The surface this nanobody covers is mostly helical, with a little adjoining loop, and mixes hydrophobic side chains with polar and charged ones. It belongs to a STAS domain-containing protein from Nonomuraea.

Target sequence: MLRVTVRRDRSAVVVALKGELDLHTQPLAEDAFAQVLTETAPHPSGVIADLSELTFCDSTGLSALISARHRLAADGRPLVLAGVHDRVTQVLSLTGLDRVFGCYATVAEAASALDQDG

Starting nanobody: QVQLQESGGGLVQPGGSLRLSCAASGRIGGIEISSWFRQAPGKEREFVAVALAGGDDPFYADSVQGRFTVSRDDAKNTVYLQMNSLKPEDTAVYYCAILAMSSYRKEYFYWGQGTQVTVSS

Predicted structure:
Amino acid sequence: MLRVTVRRDRSAVVVALKGELDLHTQPLAEDAFAQVLTETAPHPSGVIADLSELTFCDSTGLSALISARHRLAADGRPLVLAGVHDRVTQVLSLTGLDRVFGCYATVAEAASALDQDG
Amino acid sequence: QVQLQESGGGLVQPGGSLRLSCAASGRIGGIEISSWFRQAPGKEREFVAVALAGGDDPFYADSVQGRFTVSRDDAKNTVYLQMNSLKPEDTAVYYCAILAMSSYRKEYFYWGQGTQVTVSS
């Protein structure tokens, strides 16, 4: 089961993923990122994927995040990851994706980083 | 069990070029992520490049940007690293890694055996 929420935090948009991101649930994440592209205010603000309550993520889940990054980048908006822990950190490091995504321990740190770049 | 084997390494002079290949010995499914790492003697493994499915531009380490190019041939389940304008600092064992399409909740991470690249006069 995956629950996805979208909220604003100052100038950034936070997409929170709670539960399991896999083949069966990735459409929920994809829909949320698509909604961000169509509904949000001026895109100088970045997007934060909050993974702090993500309990499982496989290769399909990572592919969904990569696809979201590609689409957001085409709209001039960076995508960064917050709350990256344990198993997600390991997969990102082993694949080199930790060099592709900005990764932060908390949403607050991610938001601060996006403000500095903005 | 699938194994990745890198090939194409060797001895080359500074300014030269090499093309590394990384081939799977069996079925690996669809490649979502392919990456290259390198490790020089006495140093930690260093990220070199990563390519994503879906046509995104690959991401490169600063030290190789503009000199190295990743590509792949999905029909052969093979990924490539074209290395141009080689420098002595590029001397290392090069490893590929592949994240392939998983069945439900099953992740396929494959790591290569390594191929030596030596850049010296």

Residues are numbered sequentially along each chain, not by an antibody scheme. All structures and outcomes here are computed predictions, with no laboratory measurement behind them. Each mutant is built on and compared with the working design, the best so far, which initially is the starting nanobody.

I33D with S35L, both in CDR1, is predicted to be deleterious. The binder's Ile33 lies against the target's Ile66, Thr95 and Leu97, while its Ser35 hydrogen-bonds to the Thr95 backbone. The mutant has no reliable pose, but burying a charge and removing a hydroxyl are both plausible costs.

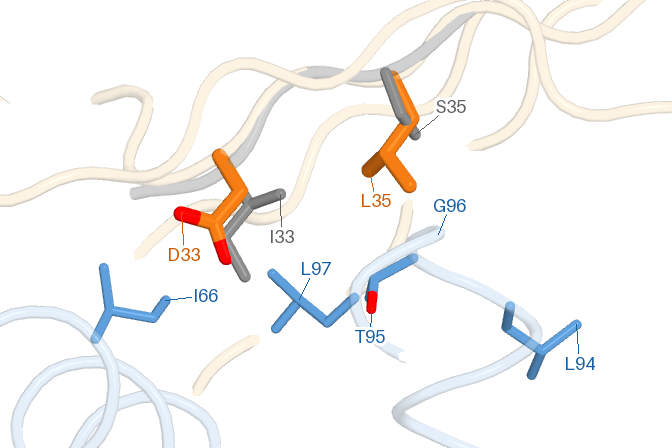
I33D and S35L overlaid on the earlier pose near target Ile66, Thr95 and Leu97, with old side chains gray, new ones orange and target residues blue. In every panel, a dashed line is a polar contact in that particular model; the description keeps to bonds found in a majority of the models.

S102D with Y104R, in CDR3, is predicted to be neutral. Neither position holds a steady target contact before or after, which may explain the tolerance for new charges. Binder Glu107 stops packing against target Asp58, and the working design stays unchanged.

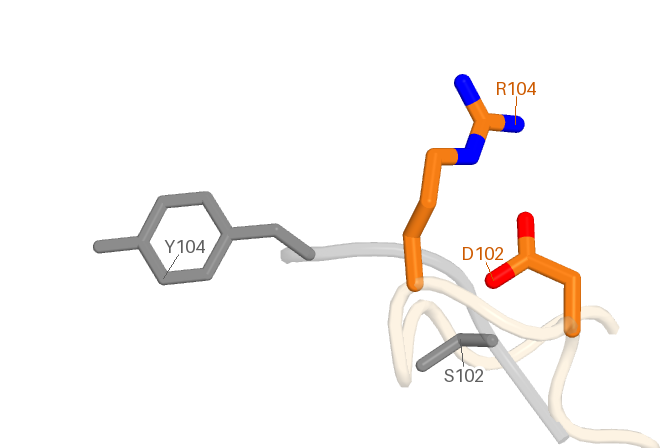
S102D and Y104R, with the old binder overlaid on the new pose and no target residue close enough to draw.

G55L in CDR2, together with S102D, is expected to enhance affinity. Where glycine made no lasting contact, Leu55 rests on the target's Ser63 and Ile66. Binder Leu52 also reaches target Leu97, and binder Glu107 hydrogen-bonds to target Ser59 as binder Leu99 leaves it. Asp102 still makes no steady contact, so the added hydrophobic cover is the likelier cause. Both substitutions enter the working design.

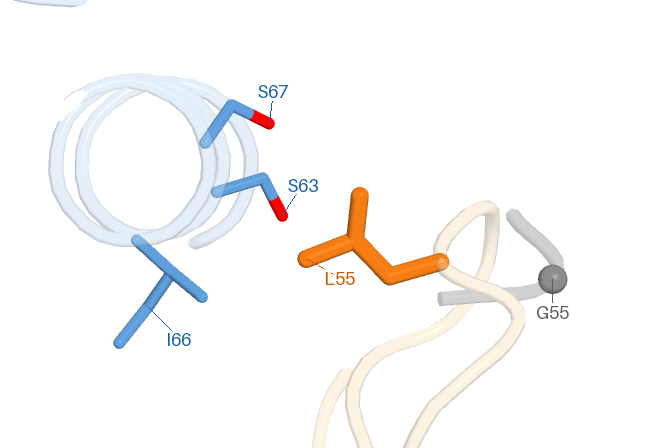
G55L beside target Ser63, Ile66 and Ser67, with the old binder overlaid on the new pose.

With F59M in CDR2 and F109V in CDR3, the modelled interface deteriorates. Met59 keeps the ring's contacts with target Arg69 and Val100 and adds Ile66, while Val109 still meets target Leu94. The Leu52 contact and Glu107 hydrogen bond just gained by the binder disappear, although Glu107 now pairs with target Arg87. The smaller valine may cover Leu94 less well.

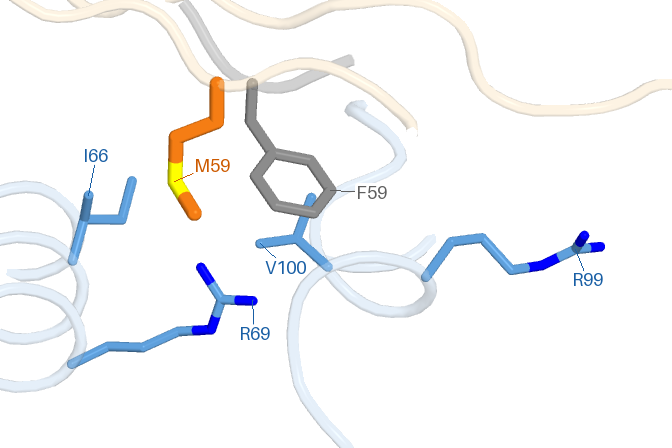
F59M among target Ile66, Arg69 and Val100.

F59G with E107A, in CDR3, is expected to be a much weaker binder. No dependable pose emerges. Glycine removes the ring that lay on target Arg69 and Val100, and alanine cannot make glutamate's side-chain hydrogen bonds to target Ser59. Any relief from removing a negative charge near target Asp58 appears insufficient.

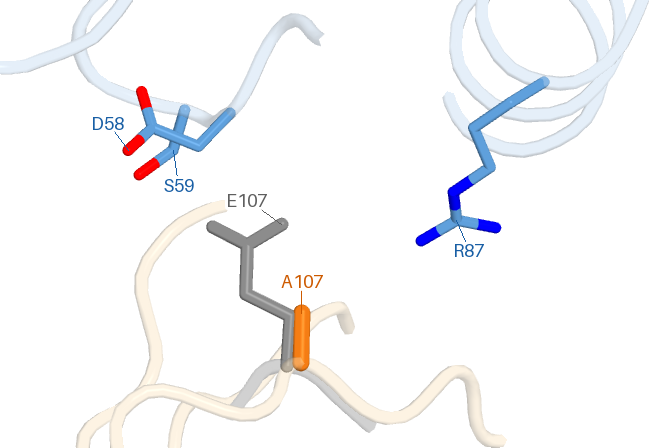
E107A overlaid on the earlier pose near target Asp58, Ser59 and Arg87.

S35G with L55P is far inferior by the score, and the mutant cannot be placed with confidence. Glycine lacks the hydroxyl that bonds to the target's Thr95 backbone. Proline has less reach than leucine toward target Ser63 and Ile66, and may also distort CDR2.

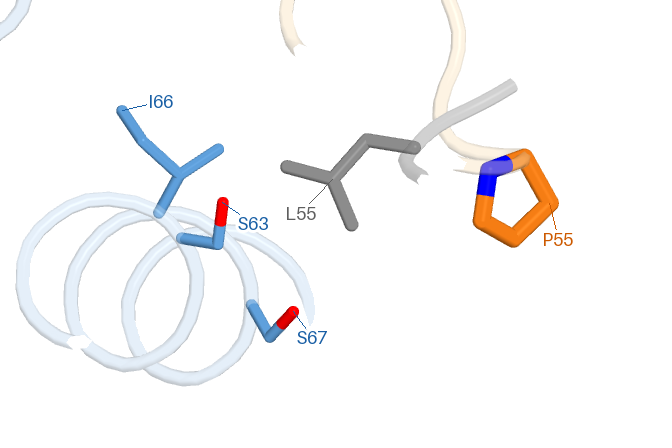
L55P overlaid on the earlier pose beside target Ser63, Ile66 and Ser67.

I33L with F109Y is predicted to be strongly deleterious. Ile33 now touches target Ser59 and Thr95, but leucine keeps only Thr95. Tyr109 retains target Leu94 and adds Val91, while several contacts elsewhere rearrange, including the loss of binder Leu52 from target Leu97. Even shifting a branch point or adding a hydroxyl may upset a close fit.

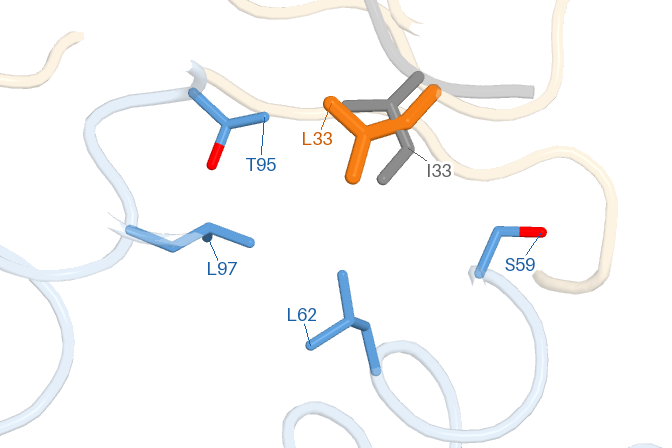
I33L near target Ser59, Leu62, Thr95 and Leu97.

S35R with V50L, in CDR2, is expected to reduce affinity sharply. Binder Ser35 and Val50 sit against the target's Thr95 backbone and Leu97, respectively. Both replacements are larger, so crowding is a reasonable guess, though the mutant's pose is too uncertain to confirm it.

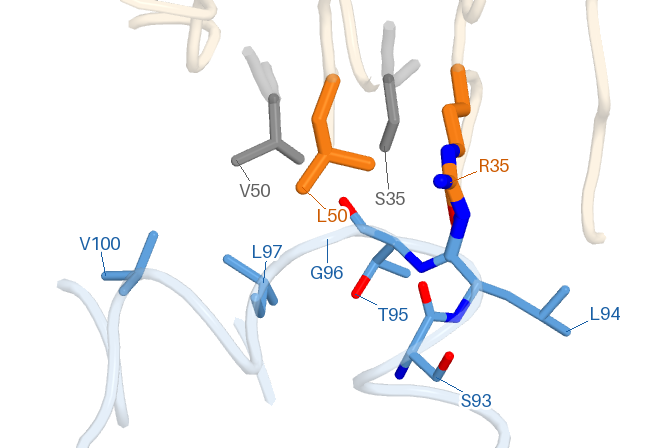
S35R and V50L near target Thr95, Gly96 and Leu97.

With M101R and R105G, both in CDR3, the modelled interface improves greatly. Met101 only grazed target Ser59, whereas Arg101 forms a salt bridge with target Asp58 and hydrogen-bonds to Ser59 and Thr60. Gly105 gives up a contact with target Leu23. Arginine's positive charge and multiple donors suit this acidic, hydroxyl-rich spot and probably drive the gain, though the glycine may contribute. Both are carried into the working design.

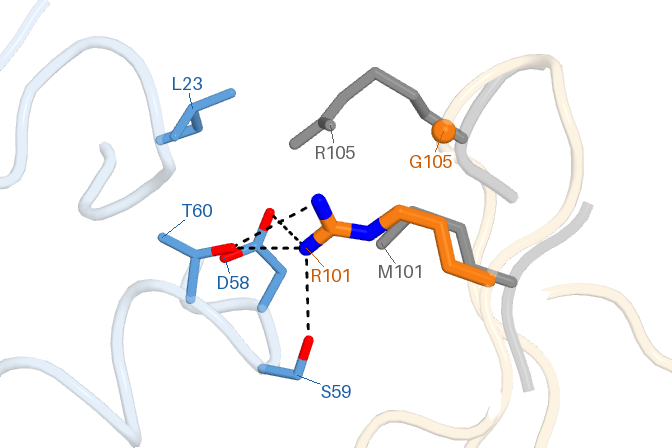
M101R and R105G with target Leu23, Asp58, Ser59 and Thr60.

F59E with R101Y is expected to be a far weaker binder. Phe59, now against target Ile66, His70 and Val100, gives way to a glutamate that loses Ile66 but gains a salt bridge to Arg69 and a hydrogen bond to His70. Tyr101 merely brushes target Ser59. The new polar pairing apparently cannot repay the loss of the ring and the arginine's bonds.

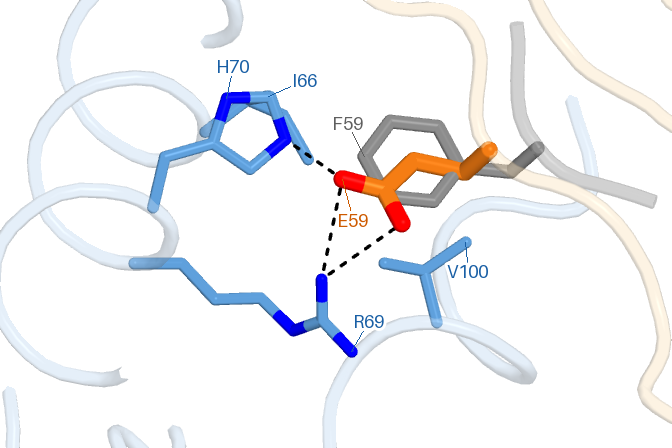
F59E among target Ile66, Arg69, His70 and Val100.

I33S with A97R, in CDR3, proves far inferior by the score. Ser33 loses target Ser59 and scarcely reaches Thr95. Arg97 leans on target Leu94, which alanine hardly touched, and binder Glu32 gains a hydrogen bond to target Ser59. Lost bulk at position 33 or a charge beside leucine could be responsible.

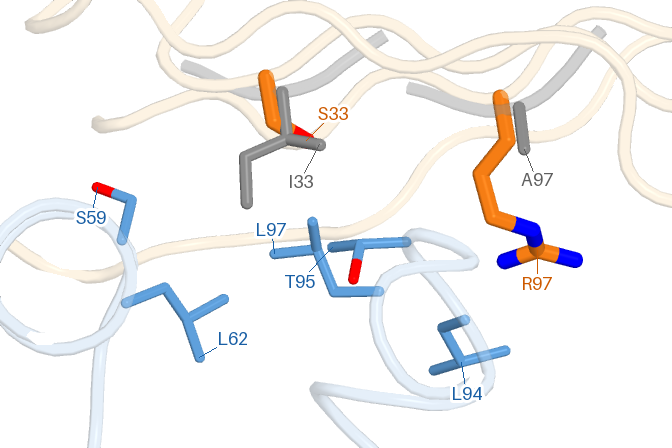
I33S and A97R near target Ser59, Leu94 and Thr95.

A large drop in affinity is predicted for R101Y with F109L. Tyr101 hydrogen-bonds to target Asp58, but it cannot form a salt bridge, and the bonds to Ser59 and Thr60 are gone. Leu109 still meets target Leu94, while binder Leu52 and Phe59 lose target Leu97 and Ile66, respectively. A neutral donor seems a poor stand-in for arginine.

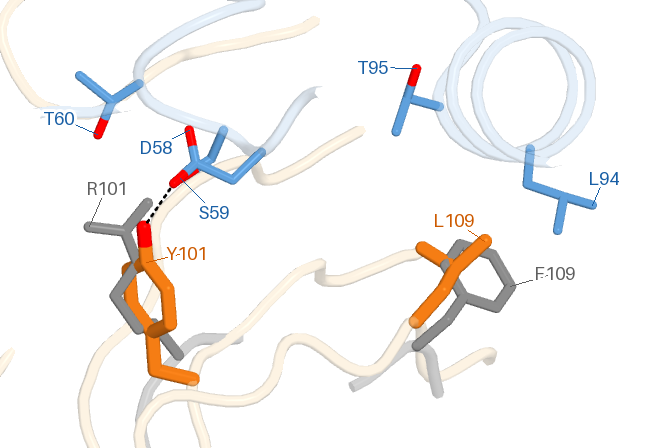
R101Y and F109L with target Asp58, Ser59, Thr60 and Leu94.

The modelled interface deteriorates markedly with S35N and L55M. Met55 preserves leucine's contacts with target Ser63 and Ile66. Asn35 still touches target Thr95 but no longer bonds to its backbone. That missing bond is the clearer suspect, and suggests that polarity needs the proper length and geometry here.

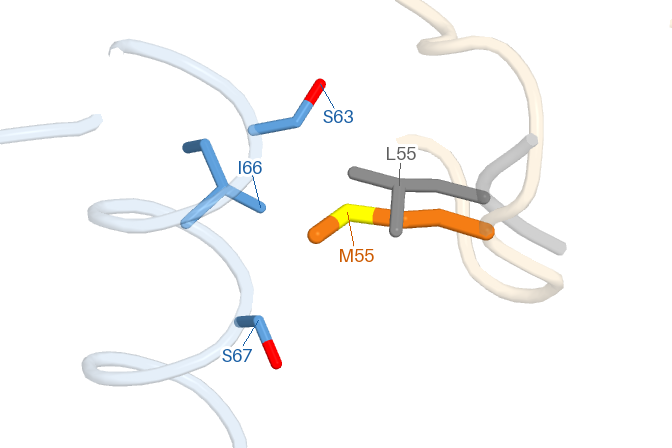
L55M beside target Ser63, Ile66 and Ser67.

F59M with L99Y, in CDR3, is about level by the score and is not adopted. Met59 holds target Ile66 and Val100 but loses His70, and binder Leu52 leaves target Leu97. Tyr99 lies against target Ser59 and Val91, where leucine only skimmed Ser59. Either methionine is an adequate hydrophobic substitute or the tyrosine offsets its cost.

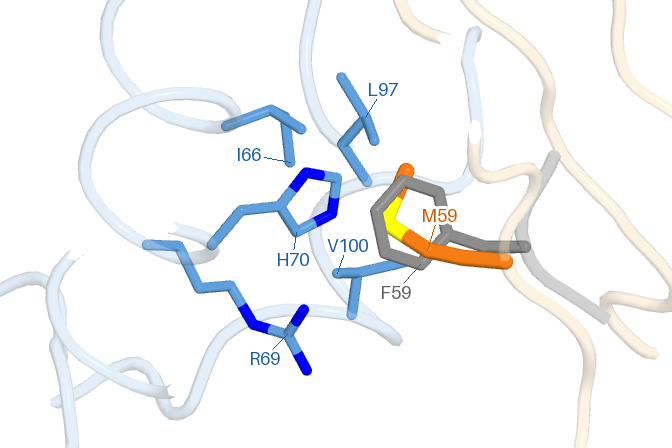
F59M near target Ile66, His70 and Val100.

I33V with F59T is predicted to be highly deleterious. Val33 trades target Ser59 and Thr95 for Leu97, and Thr59 loses all three of the ring's partners, just grazing target Arg99. Binder Val50 and Leu52 lose target Leu97, and binder Leu55 loses target Ser63. Shortening both side chains appears to loosen the packing around them.

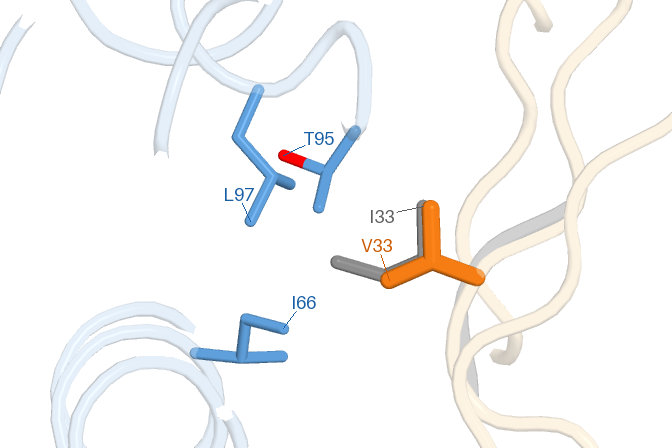
I33V near target Ile66, Thr95 and Leu97, with the old binder overlaid on the new pose.

L52Y with F59T, both in CDR2, is expected to reduce affinity substantially. Tyr52 keeps target Leu97 but moves from Ser63 to Ile66, and Thr59 retains only target Val100. Binder Leu55 again loses target Ser63, although new contacts appear elsewhere. Threonine is probably too short to span this patch, and tyrosine may displace its neighbours.

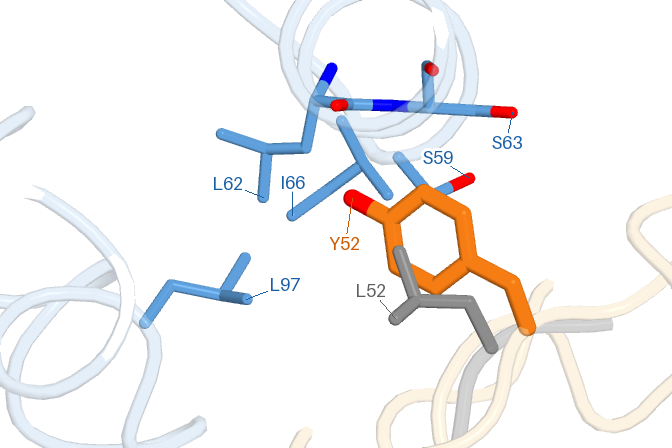
L52Y among target Ser63, Ile66 and Leu97.

S35H with F59W is expected to be a much weaker binder, and yields no trustworthy pose. Histidine may be too bulky for serine's place against target Thr95. Tryptophan might overfill the space by target Ile66, His70 and Val100, but its own effect cannot be separated.

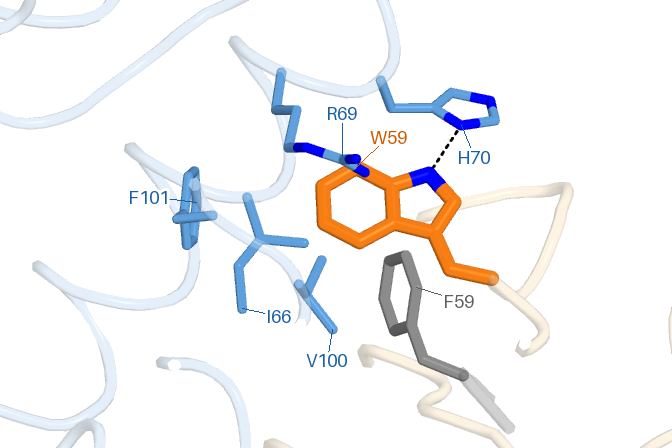
F59W near target Ile66, Arg69, His70 and Val100.

A53N in CDR2, with R101Y, is far inferior by the score. Position 53 only grazes target Ser63 as either residue. Tyr101 hydrogen-bonds to target Ser59 but loses Asp58 and Thr60. With little else changing, this is the clearest hint that the arginine matters.

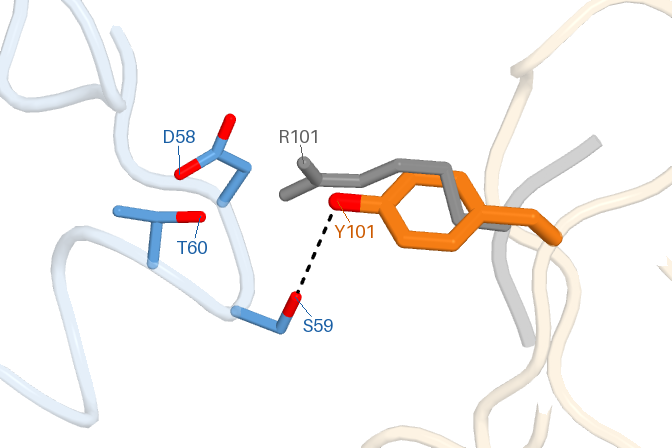
R101Y beside target Asp58, Ser59 and Thr60.

The best design overall carries G55L, M101R, S102D and R105G. It is far superior to the starting nanobody by the score, and its interface is predicted with confidence.

Final nanobody: QVQLQESGGGLVQPGGSLRLSCAASGRIGGIEISSWFRQAPGKEREFVAVALAGLDDPFYADSVQGRFTVSRDDAKNTVYLQMNSLKPEDTAVYYCAILARDSYGKEYFYWGQGTQVTVSS

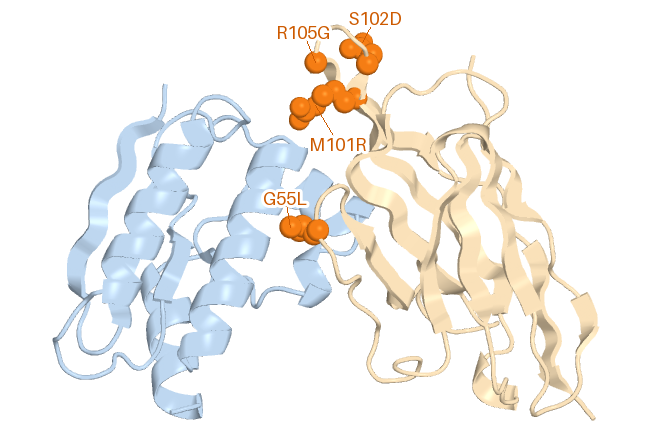
The final complex, with the target pale blue, the binder pale orange and side chains that differ from the start as orange spheres.

Since substitutions came in pairs, the preferences at single positions remain inferences. The predictions favor hydrophobic cover over the target's Ile66, Leu94, Thr95, Leu97 and Val100, supplied by the binder's Ile33, Val50, Leu52, Leu55, Phe59 and Phe109. The binder's framework residues Phe37 and Phe47 add packing at target Gly96. Binder position 59 seems to need a sizeable nonpolar side chain, phenylalanine or perhaps methionine.

On the polar side, the predictions favor a small hydroxyl at binder position 35 for the target's Thr95 backbone, and arginine at binder position 101 for target Asp58, Ser59 and Thr60. Binder Glu107 also bonds to target Ser59, despite the like charge nearby. The predictions argue against replacing the binder's Ile33 or Ser35, putting short or charged residues at its position 59, or exchanging its Arg101 for tyrosine.